# An antibody Fv against a Rhodococcus transcriptional regulator

The target is a transcriptional regulator from Rhodococcus: MSADSDLPRHPLLGLDDVVHQKTRLAILTLLGDGIEVDFSFLRSTLGLTDGNLGRHLEILATAGYIAVRKSYNGRRVLSWVRITESGRLALAAEANALRALLHPFTAPLTPGGEQHPD

The starting Fv, numbered sequentially along each chain: VH: EVQLVESGGGLVQPGGSLRLSCAASGFIFNLYPMHWVRQAPGKGLEWVASINLKEGKIYYADSVKGRFTISADTSKNTAYLQMNSLRAEDTAVYYCARGNASRYYRGLLPYWGQGTLVTVSS VL: DIQMTQSPSSLSASVGDRVTITCRASQSINDNLAWYQQKPGKAPKLLIYSADRLRSGVPSRFSGSRSGTDFTLTISSLQPEDFATYYCQQTKSYPLTFGQGTKVEIK

Structure prediction before any mutation:
Amino acid sequence: MSADSDLPRHPLLGLDDVVHQKTRLAILTLLGDGIEVDFSFLRSTLGLTDGNLGRHLEILATAGYIAVRKSYNGRRVLSWVRITESGRLALAAEANALRALLHPFTAPLTPGGEQHPD
Amino acid sequence: EVQLVESGGGLVQPGGSLRLSCAASGFIFNLYPMHWVRQAPGKGLEWVASINLKEGKIYYADSVKGRFTISADTSKNTAYLQMNSLRAEDTAVYYCARGNASRYYRGLLPYWGQGTLVTVSS
Amino acid sequence: DIQMTQSPSSLSASVGDRVTITCRASQSINDNLAWYQQKPGKAPKLLIYSADRLRSGVPSRFSGSRSGTDFTLTISSLQPEDFATYYCQQTKSYPLTFGQGTKVEIK
Repeated sequence: MSADSDLPRHPLLGLDDVVHQKTRLAILTLLGDGIEVDFSFLRSTLGLTDGNLGRHLEILATAGYIAVRKSYNGRRVLSWVRITESGRLALAAEANALRALLHPFTAPLTPGGEQHPD
Repeated sequence: EVQLVESGGGLVQPGGSLRLSCAASGFIFNLYPMHWVRQAPGKGLEWVASINLKEGKIYYADSVKGRFTISADTSKNTAYLQMNSLRAEDTAVYYCARGNASRYYRGLLPYWGQGTLVTVSS
Repeated sequence: DIQMTQSPSSLSASVGDRVTITCRASQSINDNLAWYQQKPGKAPKLLIYSADRLRSGVPSRFSGSRSGTDFTLTISSLQPEDFATYYCQQTKSYPLTFGQGTKVEIK
């Protein structure tokens, strides 16, 4: 649609609902280093059940924001989770949108309205 | 997002003391091990010390054991390196580095500060 | 202590060249090996972890491999921004130890 956006849109309307959910956002921030982490680390750090974490990882993977691989440590199967490039970009977009939303509540001064003696 | 800012470097005489600080932001501070790594001018990287608050463990290189003390203050999101009995061979840029929280990658160093120069000279 | 012996200490190469850097551990470290890039006046940057895992956001021209205690960093087609010093590091046990570095210079 061409120029129907003359009215300002609230920044929350542009947020990605997959990323803007407290558990999934927390998962993505823990993956933000660009290094794989194991399933047990995510579960314990976030205080989740296996089923709850598994559901959130499935949602993130379906969106293309994470990848999961298996490995074996002896006879144990370990699941490893990493952020994809699409996930990194989605997390950055979320962070930028939140920063813009919160900016008016953190602005210290109006432009040109106050001058300090020093 | 992850930031590490070292401070406290400078010129000190042999036998003197300095305290380095590493102010951290952009992550849950006590979840990750913190490390000090140094680099003498024109030389390679040398690990100095590590603190893992989650596991309650501290490690030192033999070259600094007994002279340096690593610590952290979680209320200030800051790690410290107290350096006593300094020697000329301690002259280096000192980096703080944030480790990885997974037990499978404890020694990995994904984030580094900009470094602070310590010069030990008479 | 685990010693990391890196070679060569320096090399000269042209843009587009395939560059390999090797690192040998004095004892088994399994896959617990990282590669770092450092440019003058800057902190090191992590490129490769777990011997062959590329950190997300690092260009795919970088790769790592292992054969026993021998590890290789490869840059498939050298770019102008790749002229730097590269370090390997074992991540298995304290004391953490680094190779002595390999300086990659313009030919």

Every structure and outcome here is a computed prediction, and no binding has been measured.

## Around target Asp33 and Gly34

What happens with VH Tyr111Arg + VL Ser56Asn, in CDR-H3 and CDR-L2?

Prediction: a gain over the start. VH Tyr111 hydrogen-bonds to target Asp33, whereas arginine forms a salt bridge with it and bonds to the target Gly32 backbone. VL Asn56 keeps serine's contacts, so the charge pairing is the likelier cause. This variant becomes the template, the running best on which substitutions are made and judged.

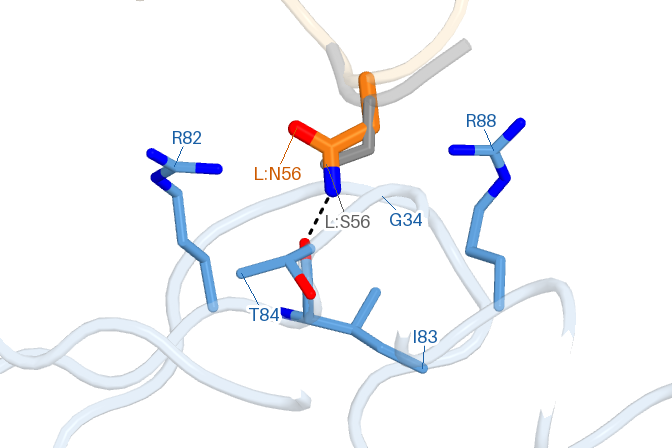
VL Ser56Asn, old side chain gray and new orange, with target Gly34, Ile83 and neighbors in blue. Here and below, any dashes link polar atoms that lie close in one sampled model; only those that persist from model to model count as bonds in the text.

How does VH Ser102Gly + VH Leu108Phe + VH Arg111Thr + VL Arg53Lys compare?

Prediction: a loss. VH Thr111 only grazes target Asp33, and VH Gly102 lacks the hydroxyl that bonded to target Asp38. Closer packing of VH Phe108 on target Ile35 apparently cannot compensate. VL Lys53, like arginine, holds a positive charge near target Arg69.

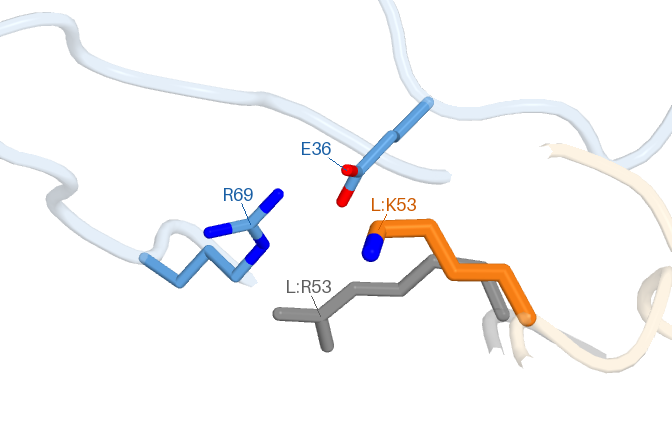
VL Arg53Lys beside target Glu36 and Arg69.

What about VH Ala101Pro + VH Arg111Tyr, both in CDR-H3?

Prediction: this pair brings a loss. VH Pro101 rests on target Phe41 as alanine did. VH Tyr111 keeps the bond to the target Gly32 backbone but cannot pair charges with target Asp33, which probably explains the cost.

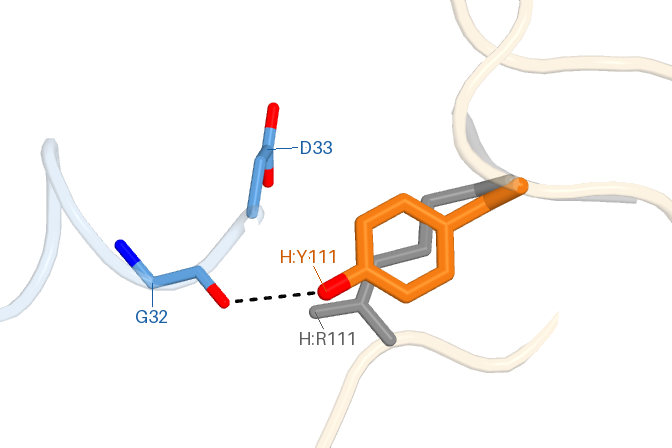
VH Arg111Tyr with target Gly32 and Asp33.

Where does VH Asn100Ser + VL Asn56Leu lead?

Prediction: to a gain, and both substitutions enter the template. VL Leu56 gives up a hydrogen bond to the target Ile83 backbone, keeps its main-chain bond to target Gly34, and adds packing against target Ile83, Thr84, Glu85 and Arg88. Even charged residues offer carbon surface for a leucine to cover. Since VH Ser100, in CDR-H3, loosens its contact with target Ile35, leucine seems the likelier contributor.

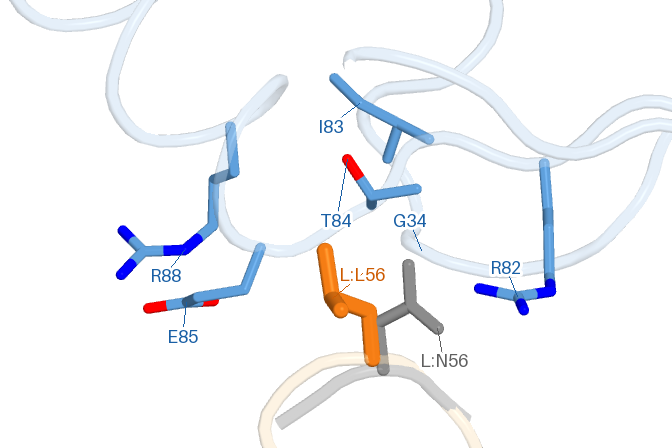
VL Asn56Leu among target Gly34, Ile83, Thr84, Glu85 and Arg88.

## The target helices at Phe41 and Glu85

What would you expect from VH Arg98Asn + VH Ala101Phe + VH Tyr104Ile + VL Arg55Asn?

Prediction: a large loss. Target Asp33 loses its salt bridges to VH Arg98 and VH Arg111, along with its backbone bond to VL Arg55. VH Ile104 retains only target Trp80 from tyrosine's contacts. VH Phe101 spreads across target Leu30, Val37, Phe41 and Thr45, but that packing seems a poor exchange for the polar network.

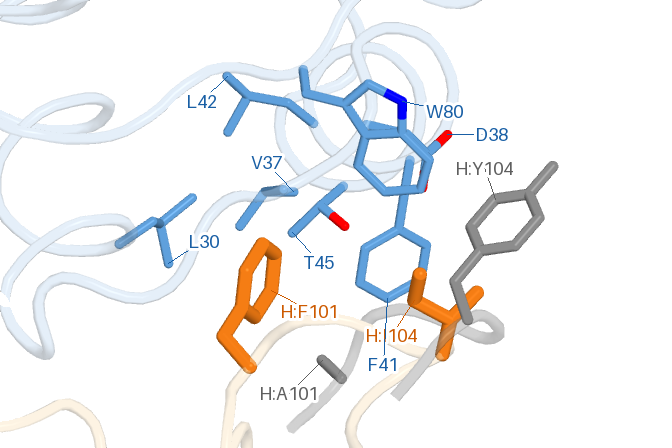
VH Ala101Phe + VH Tyr104Ile with target Leu30, Val37, Phe41, Thr45 and Trp80.

How does VH Leu31Tyr + VH Tyr105Gln, in CDR-H1 and CDR-H3, fare?

Prediction: essentially no change, so the template stays. VH Tyr31 lies against target Thr45, where leucine met target Phe41. VH Gln105 preserves the contact with target Trp80 and adds a bond to the target Glu36 backbone. Both substitutions may be tolerated, or their effects may cancel.

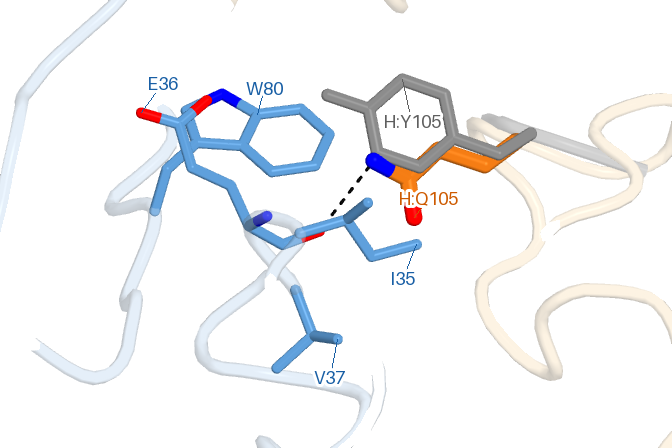
VH Tyr105Gln near target Glu36 and Trp80.

What follows from VH Leu31Ala + VL Leu56Gly?

Prediction: a loss follows. VH Ala31 no longer reaches target Phe41, and VL Gly56 retains only the main-chain bond to target Gly34. Removing nonpolar contact is a plausible cause, though VH Ser102 also lets go of target Asp38.

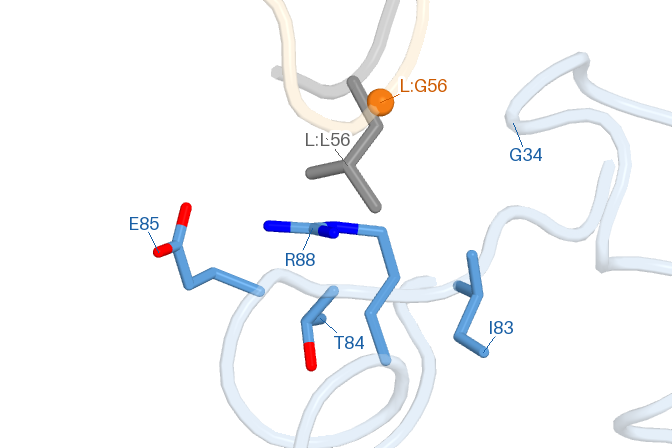
VL Leu56Gly facing target Gly34, Ile83, Glu85 and Arg88.

And if the variant is VH Pro110Val + VL Leu56Ser?

Prediction: the result is a loss. In CDR-H3, VH Val110 keeps proline's contact with target Asp33 and adds target Ile35. VL Ser56 bonds to the target Ile83 backbone but leaves target Thr84, Glu85 and Arg88 uncovered, suggesting that packing is worth more here than that bond. The link from VH Ser102 to target Asp38 also disappears.

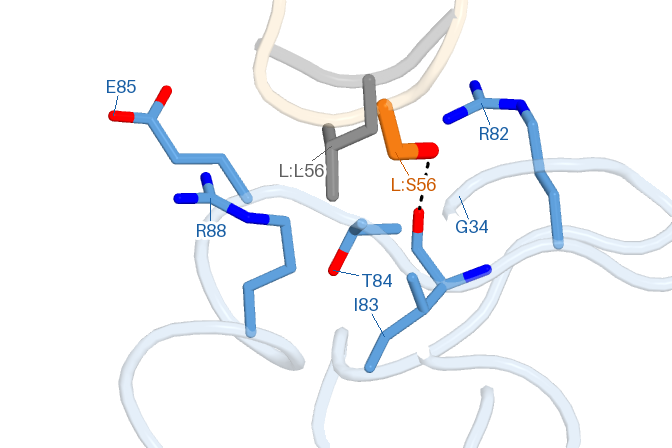
VL Leu56Ser with target Gly34, Ile83, Thr84, Glu85 and Arg88.

What does VH Arg98Lys + VH Ala101Ile do within CDR-H3?

Prediction: it produces a loss. VH Lys98 still forms a salt bridge with target Asp33, and VH Ile101 still touches target Phe41. The contacts do not explain this result.

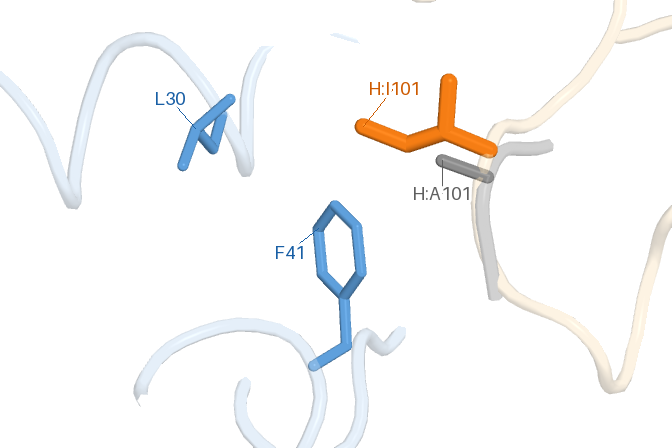
VH Ala101Ile next to target Leu30 and Phe41.

## CDR-H3 at target Trp80

What comes of VH Tyr104Lys + VH Arg111Tyr + VL Arg55Lys + VL Leu56Ser?

Prediction: a large loss. VH Tyr111 replaces the salt bridge to target Asp33 with a hydrogen bond, and VL Lys55 trades its bond to that residue's backbone for contact with target Ile35. VL Ser56 merely brushes the patch leucine covered. VH Lys104 keeps target Trp80 but leaves target Asp38 and Leu78. The blame cannot be assigned to any one substitution.

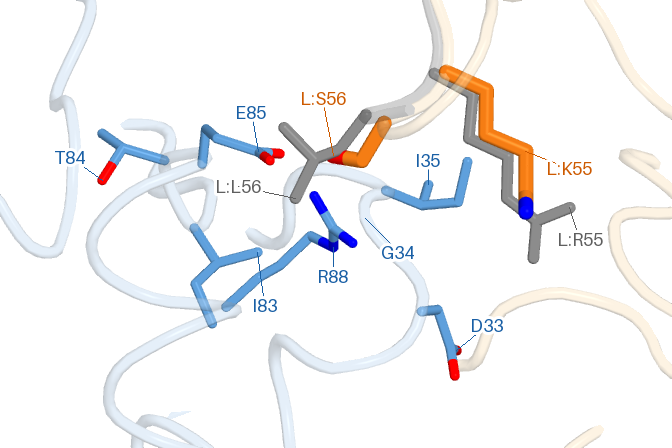
VL Arg55Lys + VL Leu56Ser around target Asp33, Gly34, Ile35, Ile83 and Arg88.

Which way does VH Asn30Ser + VH Ala101Pro + VH Tyr104Lys + VL Asn32Asp go?

Prediction: a gain, making this variant the template. VH position 30, in CDR-H1, and VL position 32, in CDR-L1, have no lasting target contact before or after. VH Pro101 stays on target Phe41, and VH Lys104 again keeps only target Trp80.

The new contacts come from neighbors: VH Ser102 bonds to the target Asp38 backbone and meets target Trp80, while VH Tyr105 settles against target Glu36. Proline may help shape the loop, but both it and VH Lys104 also appeared in losing variants, and neither is tested alone.

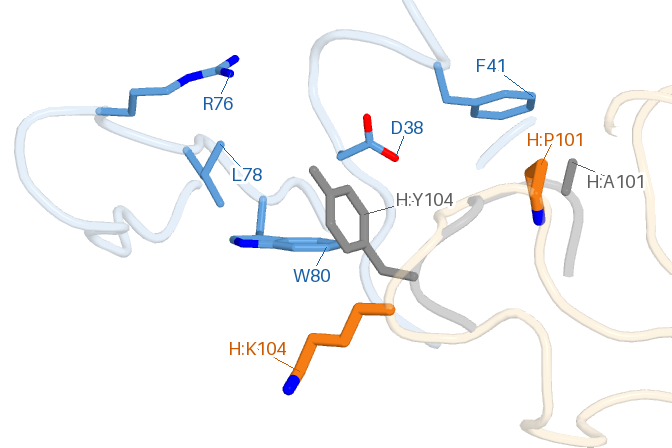
VH Ala101Pro + VH Tyr104Lys with target Asp38, Phe41, Leu78 and Trp80.

How does the template respond to VH Tyr105Ser + VL Leu56Ser?

Prediction: with a large loss. VH Tyr105 bonds to target Glu36 and lies against target Trp80; the short serine holds neither. VH Ser102 also detaches from target Asp38 and Trp80. VL Ser56 adds hydrogen bonds to the target backbone but sheds much of leucine's packing, so both sites probably contribute.

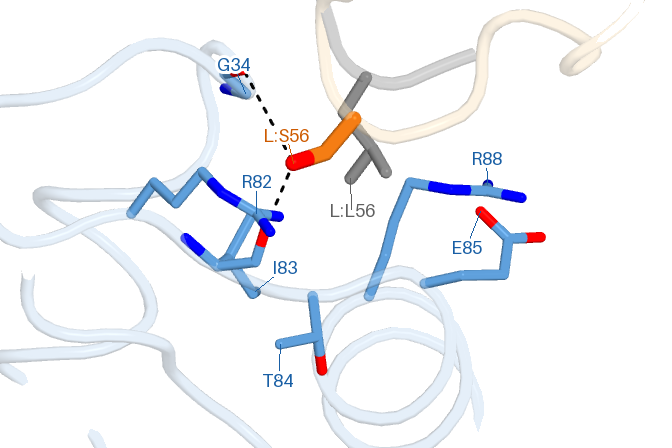
VL Leu56Ser beside target Gly34, Ile83, Glu85 and Arg88.

## The target loop from Gly32 to Ile35

What is the effect of VH Leu109Phe + VH Pro110Ile + VH Arg111Tyr + VL Leu56Ser?

Prediction: a loss. VH position 109 stays clear of the target, and VH Ile110 touches target Asp33 and Ile35 as proline did. The likelier costs are the missing salt bridge from VH Arg111 to target Asp33 and the reduced packing at VL position 56.

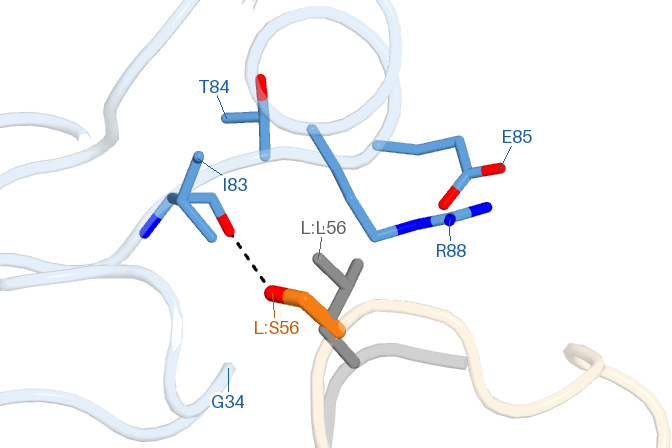
VL Leu56Ser near target Gly34, Ile83, Thr84 and Arg88.

Suppose the variant is VH Pro110Lys + VH Arg111Leu: what then?

Prediction: the loss is large. VH Leu111 keeps none of arginine's contacts, and VH Lys110 bonds to the backbone of target Asp33 without forming a salt bridge. Bonds from VH Ser102 to target Asp38 and from framework VL Tyr49 to the target Glu36 backbone also vanish. A positive charge apparently needs the right position as well as proximity.

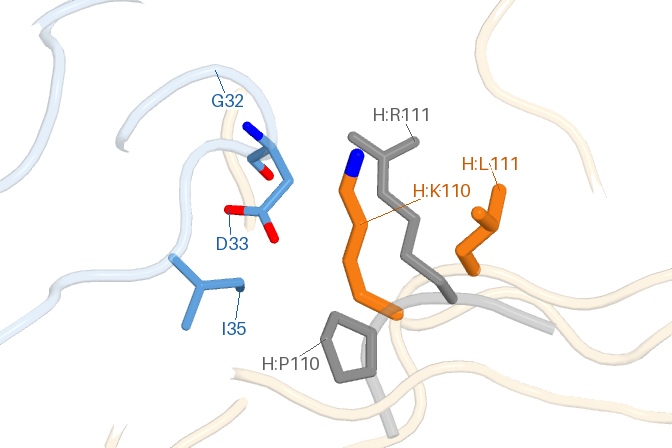
VH Pro110Lys + VH Arg111Leu at target Gly32, Asp33 and Ile35.

How does VH Lys104Arg + VL Arg55Phe turn out?

Prediction: as a large loss. VH Arg104 meets target Trp80 as lysine did. VL Phe55 lies along target Asp33, Gly34 and Ile35, but its ring cannot donate arginine's hydrogen bond to the target Asp33 backbone. That may be the cost, although VH Ser102 also loses target Asp38 and Trp80.

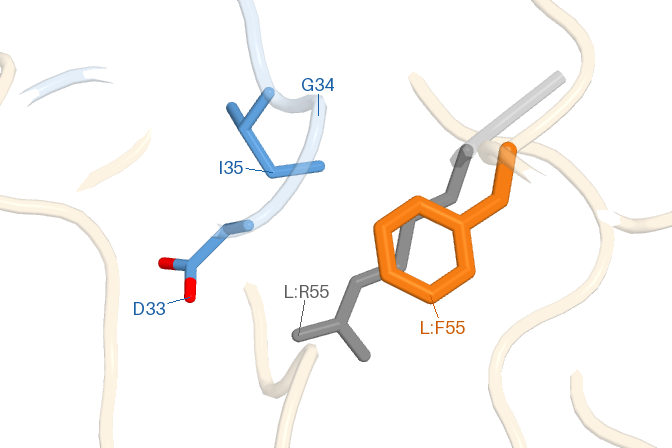
VL Arg55Phe against target Asp33, Gly34 and Ile35.

## The whole interface

The best design carries VH Asn30Ser + VH Asn100Ser + VH Ala101Pro + VH Tyr104Lys + VH Tyr111Arg + VL Asn32Asp + VL Ser56Leu. It shows a large predicted gain over the start, with a confidently modelled interface.

Its sequence: VH: EVQLVESGGGLVQPGGSLRLSCAASGFIFSLYPMHWVRQAPGKGLEWVASINLKEGKIYYADSVKGRFTISADTSKNTAYLQMNSLRAEDTAVYYCARGSPSRKYRGLLPRWGQGTLVTVSS VL: DIQMTQSPSSLSASVGDRVTITCRASQSINDDLAWYQQKPGKAPKLLIYSADRLRLGVPSRFSGSRSGTDFTLTISSLQPEDFATYYCQQTKSYPLTFGQGTKVEIK

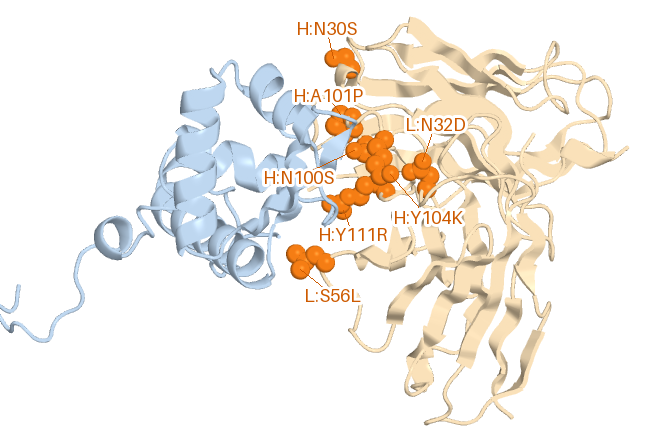
The final complex, target pale blue and binder pale orange, with side chains that differ from the start as orange spheres.

What does this target want from a binder? Since substitutions always come in groups, each preference is an inference. The predictions favor arginines around target Asp33: VH Arg98 and VH Arg111 for its carboxylate, and VL Arg55 for its backbone. They also favor a nonpolar leucine at VL position 56, spanning target Gly34 and the patch from target Ile83 to Arg88.

In the favored arrangement, the VH Ser102 hydroxyl meets target Asp38, and a long side chain able to hydrogen-bond at VH position 105, tyrosine or perhaps glutamine, reaches target Glu36 and Trp80. A compact residue at VH position 101 sits on target Phe41, while VH Leu108, VH Pro110 and VL Tyr49 cover target Ile35.

The predictions disfavor variants that replace those arginines, even with lysine, shrink VL Leu56 to serine or glycine, cut VH Tyr105 to serine, or put bulky residues at VH position 101. Added contacts elsewhere do not rescue them.